Target, a DUF1364 family protein from Pseudomonadota: MIISKKLRESAGHPDARCMLNIAGVCPDHTESKTAGNMLCHVRLIGEVGGGQKPDDISACFGCGPCHRVFDSNGTTSVLSDEDWMFYALRGVTRTLRWWYEHGFLTIKGAA

Starting binder, a nanobody: DVQLQASGGGSVQAGGSLRLSCVASQNISDFPNLGWYRQVPGSQRERVALIWKDKPYYAGSVEGRFTISRDNAKNSIYLQMNNLKPEDSAVYYCRAGSYSEYWGQGTQVTVSS

Backbone model:
């Protein structure tokens, strides 16, 4: 289990934006700063045991409205499984790139 | 859970000043992100100012007129608003946190011409 206070706090960075950006849900189409921003963990079946937290790198930035729709704790999301997986994948990949570009992650050998 | 209580709103004429306060139920020194947002009915909530890692950041429309600050001993976040304009009229909300988010209940600011 990977835990990083630095990554968790990065969602509050002044340049951080919602990476979920769910169509029809996200209130910020051009500036993700308007609805706040949080680190949203992605729970994938088979990757996280019952009662365990996901890795902090298995996460993405999300505003309040997007996080609420995405994390339908114990209930079916209003998103189809396909749409949920799309937004999860896009959110995680966008957030990883943002972390690298802003110095929150370092990759040895990267140009 | 953290509870935030916003206060200090009111009515003022253009050019006037107000100071908003937000008192937290828990120690705010551990929050990496503390901020003030505002909302006009029918519009989305917008960020006005924030403190991230002890540095302040402002929306362009308020820079030079508003000052965000905090007092860790009083568990409080402040917004000093000077040279107020009618377009500053809104409900102002304080916000804390980035892993979990907490919002104050809002305080109304009304600036008349």
């Amino acid at each position: 289990m990977i835990i990083s206070k630095k990554l968790r706090e990065s969602a509050g960075h002044p340049d951080a934006r919602c990476m979920l950006n769910i169509a029809g849900v996200c209130p910020d189409h051009t500036e993700s700063k308007t609805a706040g921003n949080m680190l949203c963990h992605v729970r994938l079946i088979g990757e996280v045991g019952g009662g365990q937290k996901p890795d902090d790198i298995s996460a993405c930035f999300g505003c309040g409205p997007c996080h609420r729709v995405f994390d339908s704790n114990g209930t079916t999301s209003v998103l189809s499984d396909e749409d949920w997986m799309f937004y999860a994948l896009r959110g995680v990949t966008r957030t990883l790139r943002w972390w690298y570009e802003h110095g929150f992650l370092t990759i040895k050998g990267a140009a | 859970d953290v509870q935030l209580q916003a206060s200090g709103g009111g009515s003022v004429q253009a050019g006037g000043s107000l100071r908003l306060s937000c008192v937290a139920s828990q120690n705010i020194s551990d929050f990496p992100n503390l901020g003030w947002y505002r909302q006009v009915p029918g519009s989305q909530r917008e960020r006005v100012a924030l403190i991230w890692k002890d540095k302040p950041y402002y929306a362009g429309s308020v820079e030079g007129r508003f000052t965000i600050s905090r007092d860790n001993a009083k568990n409080s976040i402040y917004l000093q608003m000077n040279n107020l304009k009618p377009e500053d009229s809104a409900v102002y909300y304080c916000r804390a946190g980035s892993y979990s988010e907490y919002w104050g209940q809002g305080t109304q600011v009304t600036v008349s011409s």

The site centered on a target helix bearing Arg8, Glu9 and Gly12, the following loop with Pro14, and a stretch from Lys33 to Met38. All three of the binder's CDR loops reached it, as did some framework residues. Numbering ran sequentially along each chain, without an antibody scheme. Every structure and effect on binding here was computed, and none was measured.

Introduced into the binder's CDR2, p.Tyr57Leu was a large setback for predicted binding. The tyrosine had rested against target Pro14, and with leucine the binder could not be placed reliably. Aromatic rings stack well on proline, which leucine probably could not imitate.

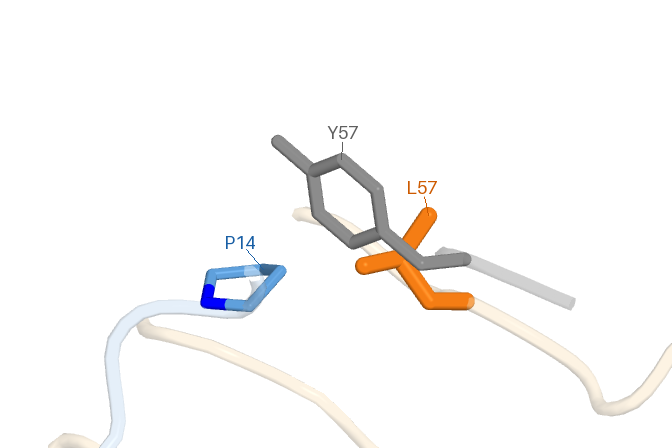
The p.Tyr57Leu site with target Pro14, showing the old side chain in gray, the new one in orange and the target in blue. Throughout, dashed lines are the polar contacts of just the one model drawn; the text goes by what most predictions agree on, which may be fewer bonds.

When p.Tyr99Glu was modeled in CDR3, the complex was stabilized. Tyrosine had lain against target Arg8 and His41. Glutamate gave up His41 but stayed against Arg8 and formed a salt bridge with it, the likely source of the gain. This mutant became the incumbent, the best design so far and the base for further substitutions.

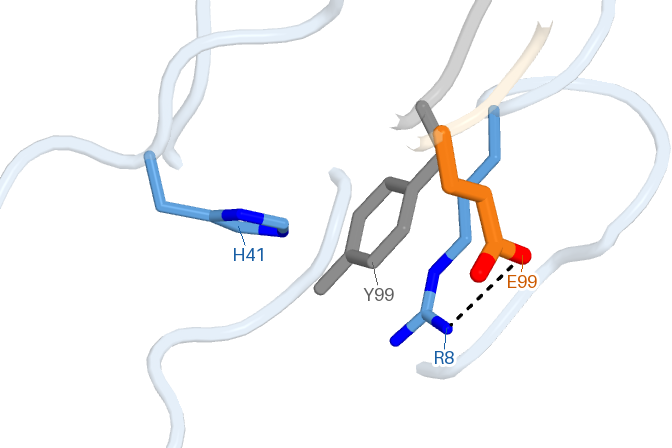
Substitution p.Tyr99Glu with target Arg8 and His41.

The CDR2 substitution p.Lys53Arg was evaluated, and the computed call was neutral. Arginine kept lysine's positive charge and its salt bridge to target Glu9, while small contacts came and went elsewhere. The incumbent stayed.

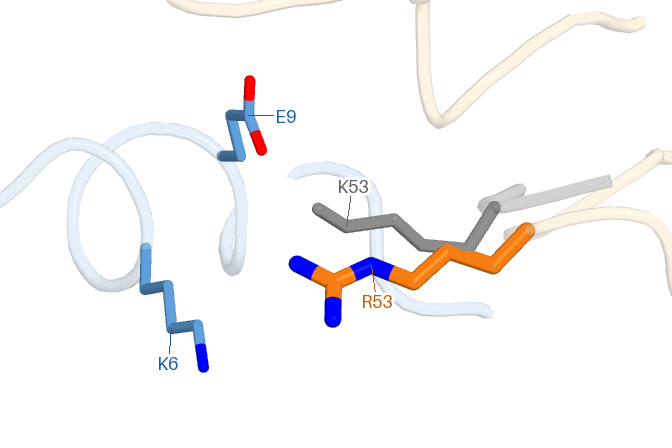
Substitution p.Lys53Arg with target Lys6 and Glu9.

Engineered into the incumbent, p.Tyr57Lys greatly loosened predicted binding. Like leucine, lysine offered no ring to lay against target Pro14, and no dependable binding geometry emerged.

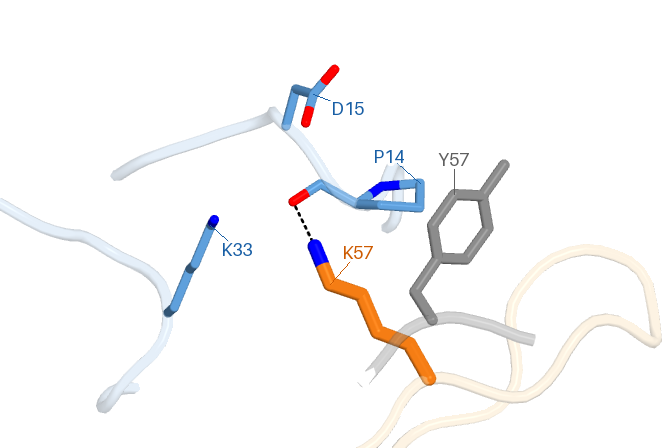
Substitution p.Tyr57Lys with target Pro14, Asp15 and Lys33.

The p.Gly97Leu mutant, altered in CDR3, showed essentially unchanged predicted binding. Glycine had made no steady contact, and leucine only grazed target Ala11, Gly12 and Asn37. Meanwhile, binder Trp52 and Lys53 lost their polar bonds to target Glu9. The substitution was not kept.

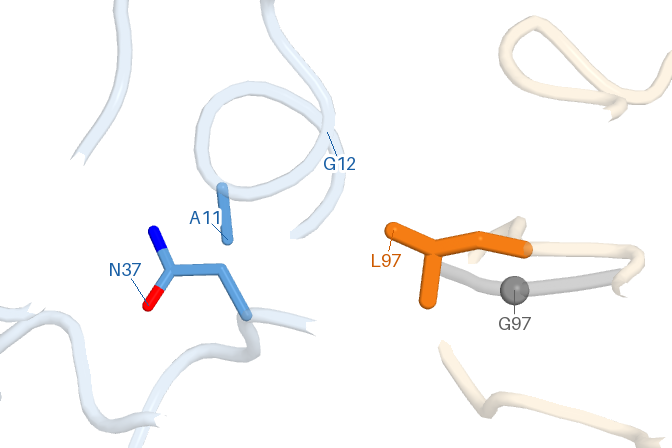
Substitution p.Gly97Leu with target Ala11, Gly12 and Asn37.

For p.Lys53Tyr, the computed strength of binding persisted. A hydrogen bond to target Glu9 replaced the salt bridge, suggesting that a positive charge was dispensable here. The incumbent kept its lysine.

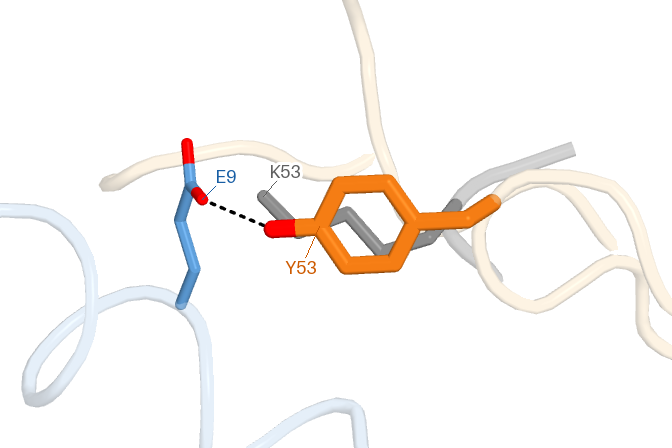
Substitution p.Lys53Tyr with target Glu9.

Introduced together, p.Asn33Ser in CDR1 and p.Glu101Met in CDR3 improved predicted binding. Serine preserved asparagine's close fit against target Gly12 and the hydrogen bond to its backbone. Methionine left glutamate's contact with target Met38 and brushed Glu9, Ala11, Gly12 and Asn37. Binder Ser98 gained a hydrogen bond to target Glu9, while Trp52 and Lys53 lost their polar bonds to it. Removing a negative charge near Glu9 may have helped, but neither substitution could be credited alone. Both entered the incumbent.

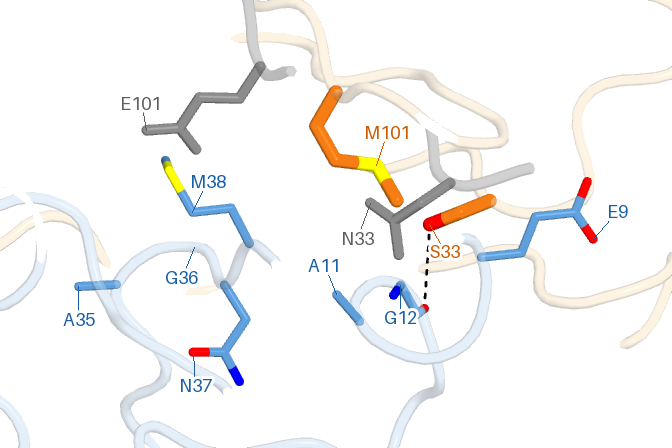
Substitutions p.Asn33Ser and p.Glu101Met with target Glu9, Gly12, Asn37 and Met38.

When p.Arg95Lys and p.Met101Ser were modeled together in CDR3, the complex was strongly destabilized. Arginine had lain against target Gly36 and hydrogen-bonded to the Asn37 backbone, whereas lysine only skimmed them. Serine retained just a faint touch on target Asn37. Both side chains were shorter and may have left the interface underfilled, though their effects could not be separated.

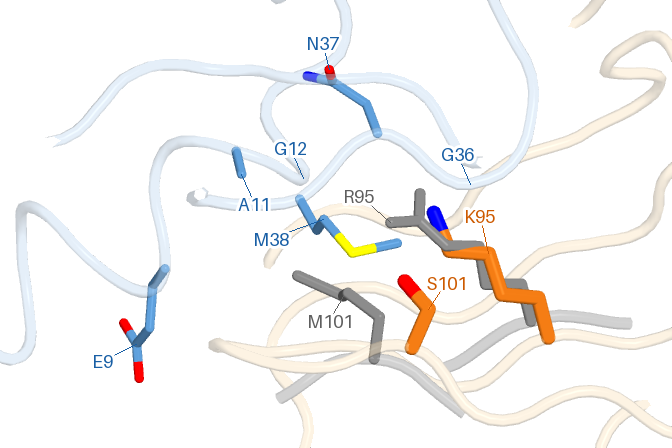
Substitutions p.Arg95Lys and p.Met101Ser with target Gly36, Asn37 and Met38.

The pair p.Ser33Glu and p.Trp52Tyr received an unfavorable computed call. Serine had bonded to target Gly12, and the CDR2 tryptophan had covered Glu9, Gly12, His13 and Pro14. The mutant docked differently, with glutamate bridging to target Arg90 and tyrosine meeting Ala23, Asp83, Phe86 and Tyr87. Either substitution might have dislodged the binder, and the new contacts apparently did not compensate.

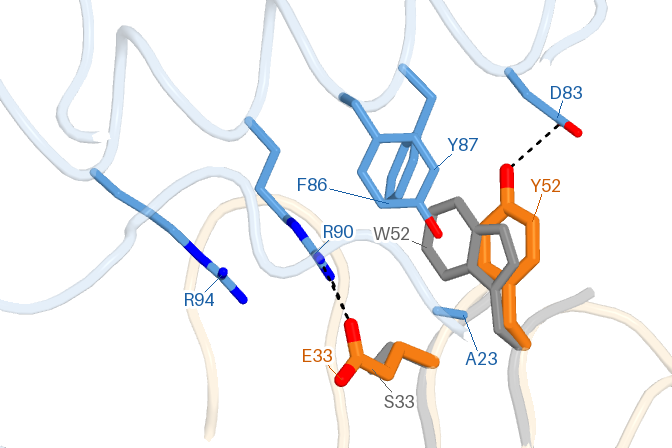
Substitutions p.Ser33Glu and p.Trp52Tyr, the old binder laid onto the new pose, with target Asp83, Phe86, Tyr87 and Arg90.

Engineered into CDR2, p.Leu50His loosened predicted binding. Leucine had made a nonpolar contact with target Pro14. Histidine instead hydrogen-bonded to the backbone of target Gly12, and binder Ser33 lost its hold on that residue. The new bond thus seemed to displace an existing one while sacrificing the proline contact.

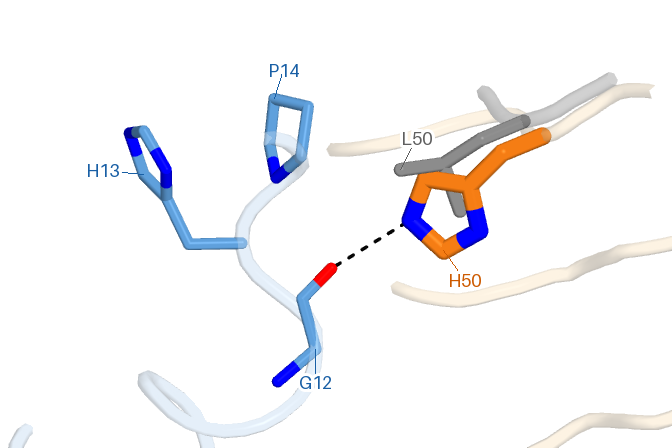
Substitution p.Leu50His with target Gly12, His13 and Pro14.

The p.Glu99Tyr mutant showed sharply reduced predicted binding. Glutamate had sat against target Lys5 and Arg8, forming a salt bridge with the latter, and without it no trustworthy placement was found. Tyrosine had been tolerated in the starting binder, so the incumbent may have come to depend more on that bridge.

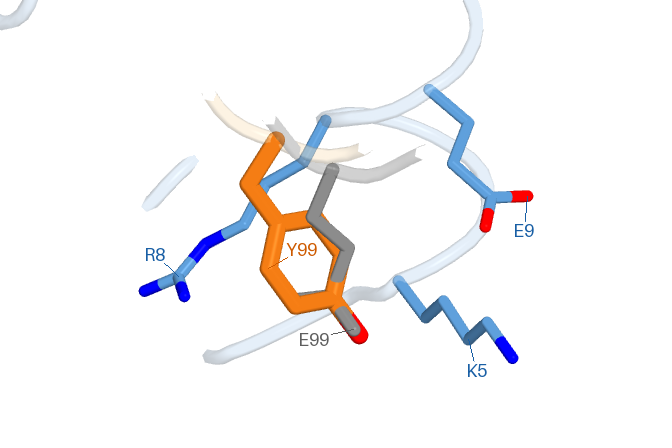
Substitution p.Glu99Tyr with target Lys5, Arg8 and Glu9.

For p.Glu99Lys, the computed strength of binding shrank drastically. The binder's position became uncertain, plausibly because a positive side chain now faced target Lys5 and Arg8, turning attraction into repulsion.

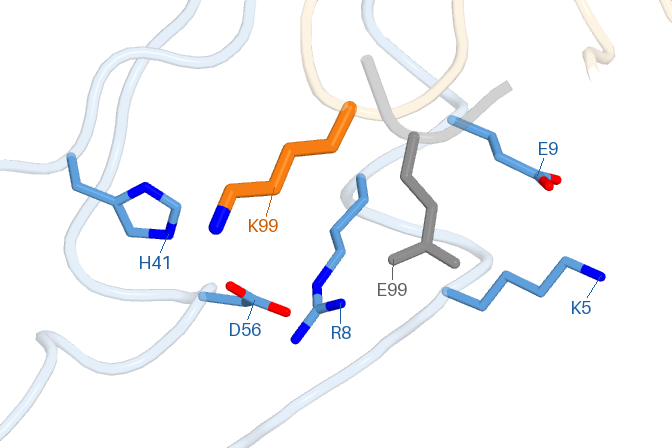
Substitution p.Glu99Lys with target Lys5, Arg8 and Glu9.

Introduced into CDR1, p.Pro32Ala was a neutral change for predicted binding. Alanine leaned on target Glu9 as proline had, and binder Lys53 recovered its salt bridge to that residue without evident benefit. Proline was retained.

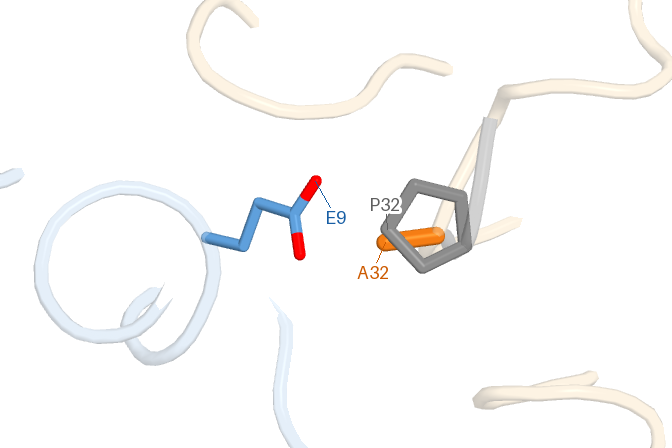
Substitution p.Pro32Ala with target Glu9.

When p.Pro32Gly was modeled, the complex was severely destabilized and had no well-defined arrangement. Unlike proline or alanine, glycine had no side chain to set against target Glu9, and it may also have made the loop too flexible.

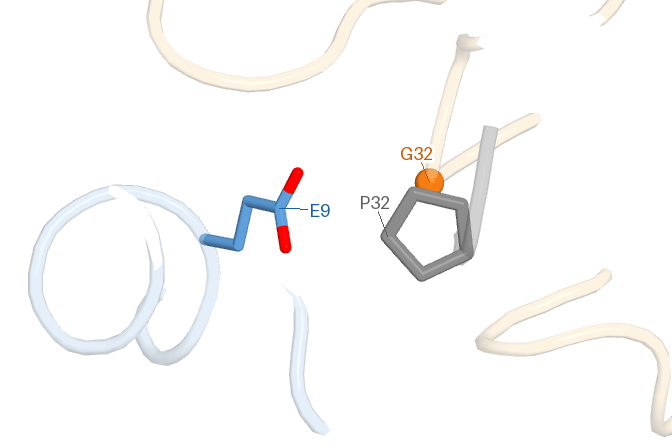
Substitution p.Pro32Gly with target Glu9.

The computed call on p.Arg95Phe was strongly unfavorable. Phenylalanine still met target Gly36 but could not supply arginine's hydrogen bond to the Asn37 backbone. Binder Ser33 and Ser98 also lost their hydrogen bonds, and framework Arg47 came near the like-charged target Lys33. The harm therefore appeared to spread beyond the substituted position.

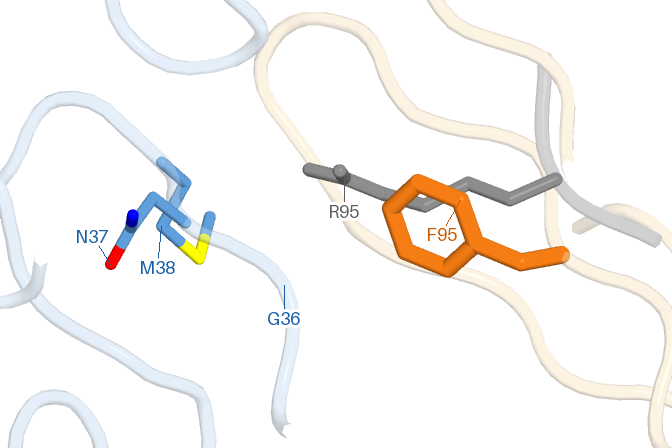
Substitution p.Arg95Phe with target Gly36, Asn37 and Met38.

Engineered in together, p.Leu50Ile and p.Ser98Pro greatly loosened predicted binding. Leucine had touched target Pro14 and serine had hydrogen-bonded to target Glu9, but the mutant could not be docked with confidence. Proline lacked the hydroxyl and could have bent CDR3, while isoleucine's different branching could have spoiled the fit. Either might have been responsible.

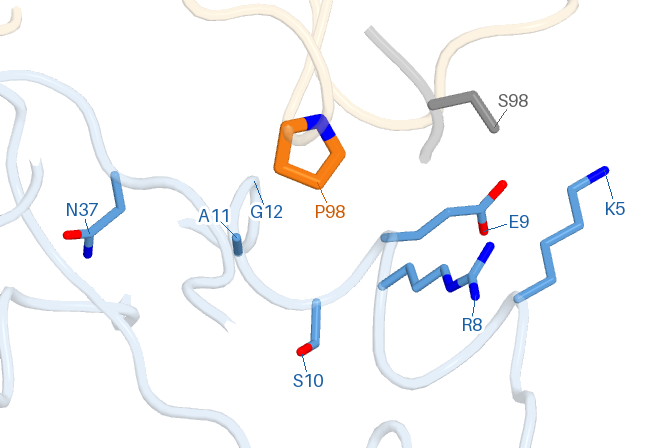
Substitution p.Ser98Pro, the mutant laid onto the earlier design's pose, with target Arg8, Glu9 and Gly12.

The p.Glu99Trp mutant showed much reduced predicted binding, with no settled placement. As with tyrosine, an aromatic ring apparently could not stand in for the acid facing target Lys5 and Arg8.

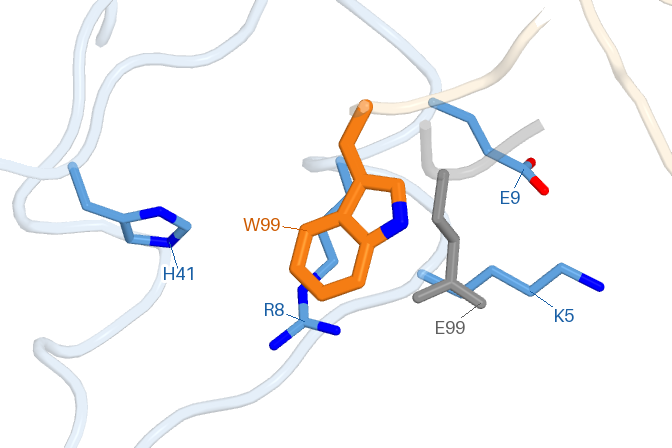
Substitution p.Glu99Trp with target Lys5, Arg8 and Glu9.

For p.Gly97Leu, now in the binder carrying Ser33 and Met101, the computed strength of binding grew greatly. Where glycine had made no steady contact, leucine settled against target Glu9 and Gly12, and the binder shifted. Framework Tyr37 gained hydrogen bonds to the side chain and backbone of target Thr34, while binder Arg95 let go of target Gly36 and Asn37. Since the same substitution had been neutral earlier, Ser33, Met101 or both probably allowed this closer fit. The mutant became the incumbent.

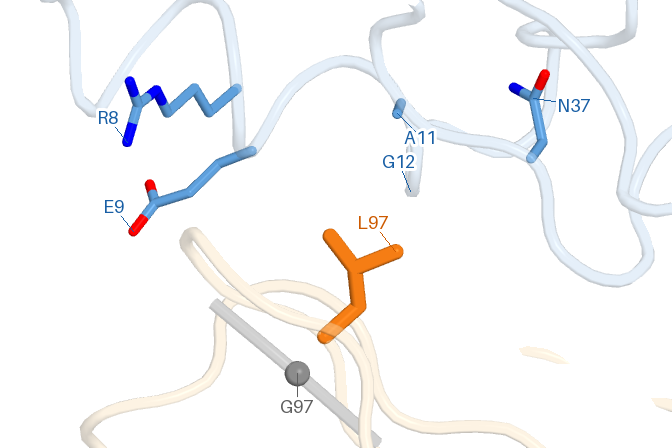
Substitution p.Gly97Leu with target Arg8, Glu9, Ala11, Gly12 and Asn37.

The best design overall carried p.Asn33Ser, p.Gly97Leu, p.Tyr99Glu and p.Glu101Met. Its interface was confidently modeled, and its predicted binding far exceeded that of the starting binder.

Final binder: DVQLQASGGGSVQAGGSLRLSCVASQNISDFPSLGWYRQVPGSQRERVALIWKDKPYYAGSVEGRFTISRDNAKNSIYLQMNNLKPEDSAVYYCRALSESMYWGQGTQVTVSS

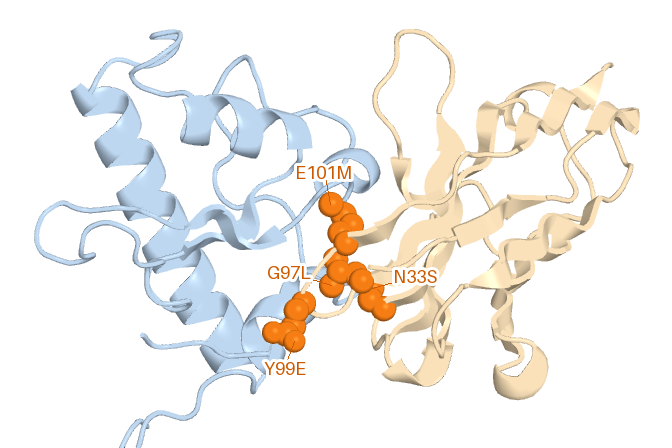
The whole final complex, with the target pale blue, the binder pale orange and the side chains that differ from the start as orange spheres.

Taken together, the predictions favored an acid at binder position 99, facing target Lys5 and Arg8. Around target Pro14 they favored nonpolar and aromatic cover from Leu50, Trp52 and Tyr57, although Trp52 was never varied alone. At target Glu9 and Gly12 they favored proline or alanine at binder position 32, a small hydrogen-bonding residue at 33, and leucine at 97 when accompanied by Ser33 and Met101. Position 53 accepted lysine, arginine or tyrosine. The framework also contributed in the final model, with Tyr37 bonding to target Thr34 and Arg47 forming a salt bridge with target Glu31.

The predictions disfavored lysine or aromatic rings in place of Glu99, leucine or lysine at 57, glycine at 32 and histidine at 50. They also favored keeping Arg95, since both mutants that replaced it fared far worse, although its target contacts were gone from the final model.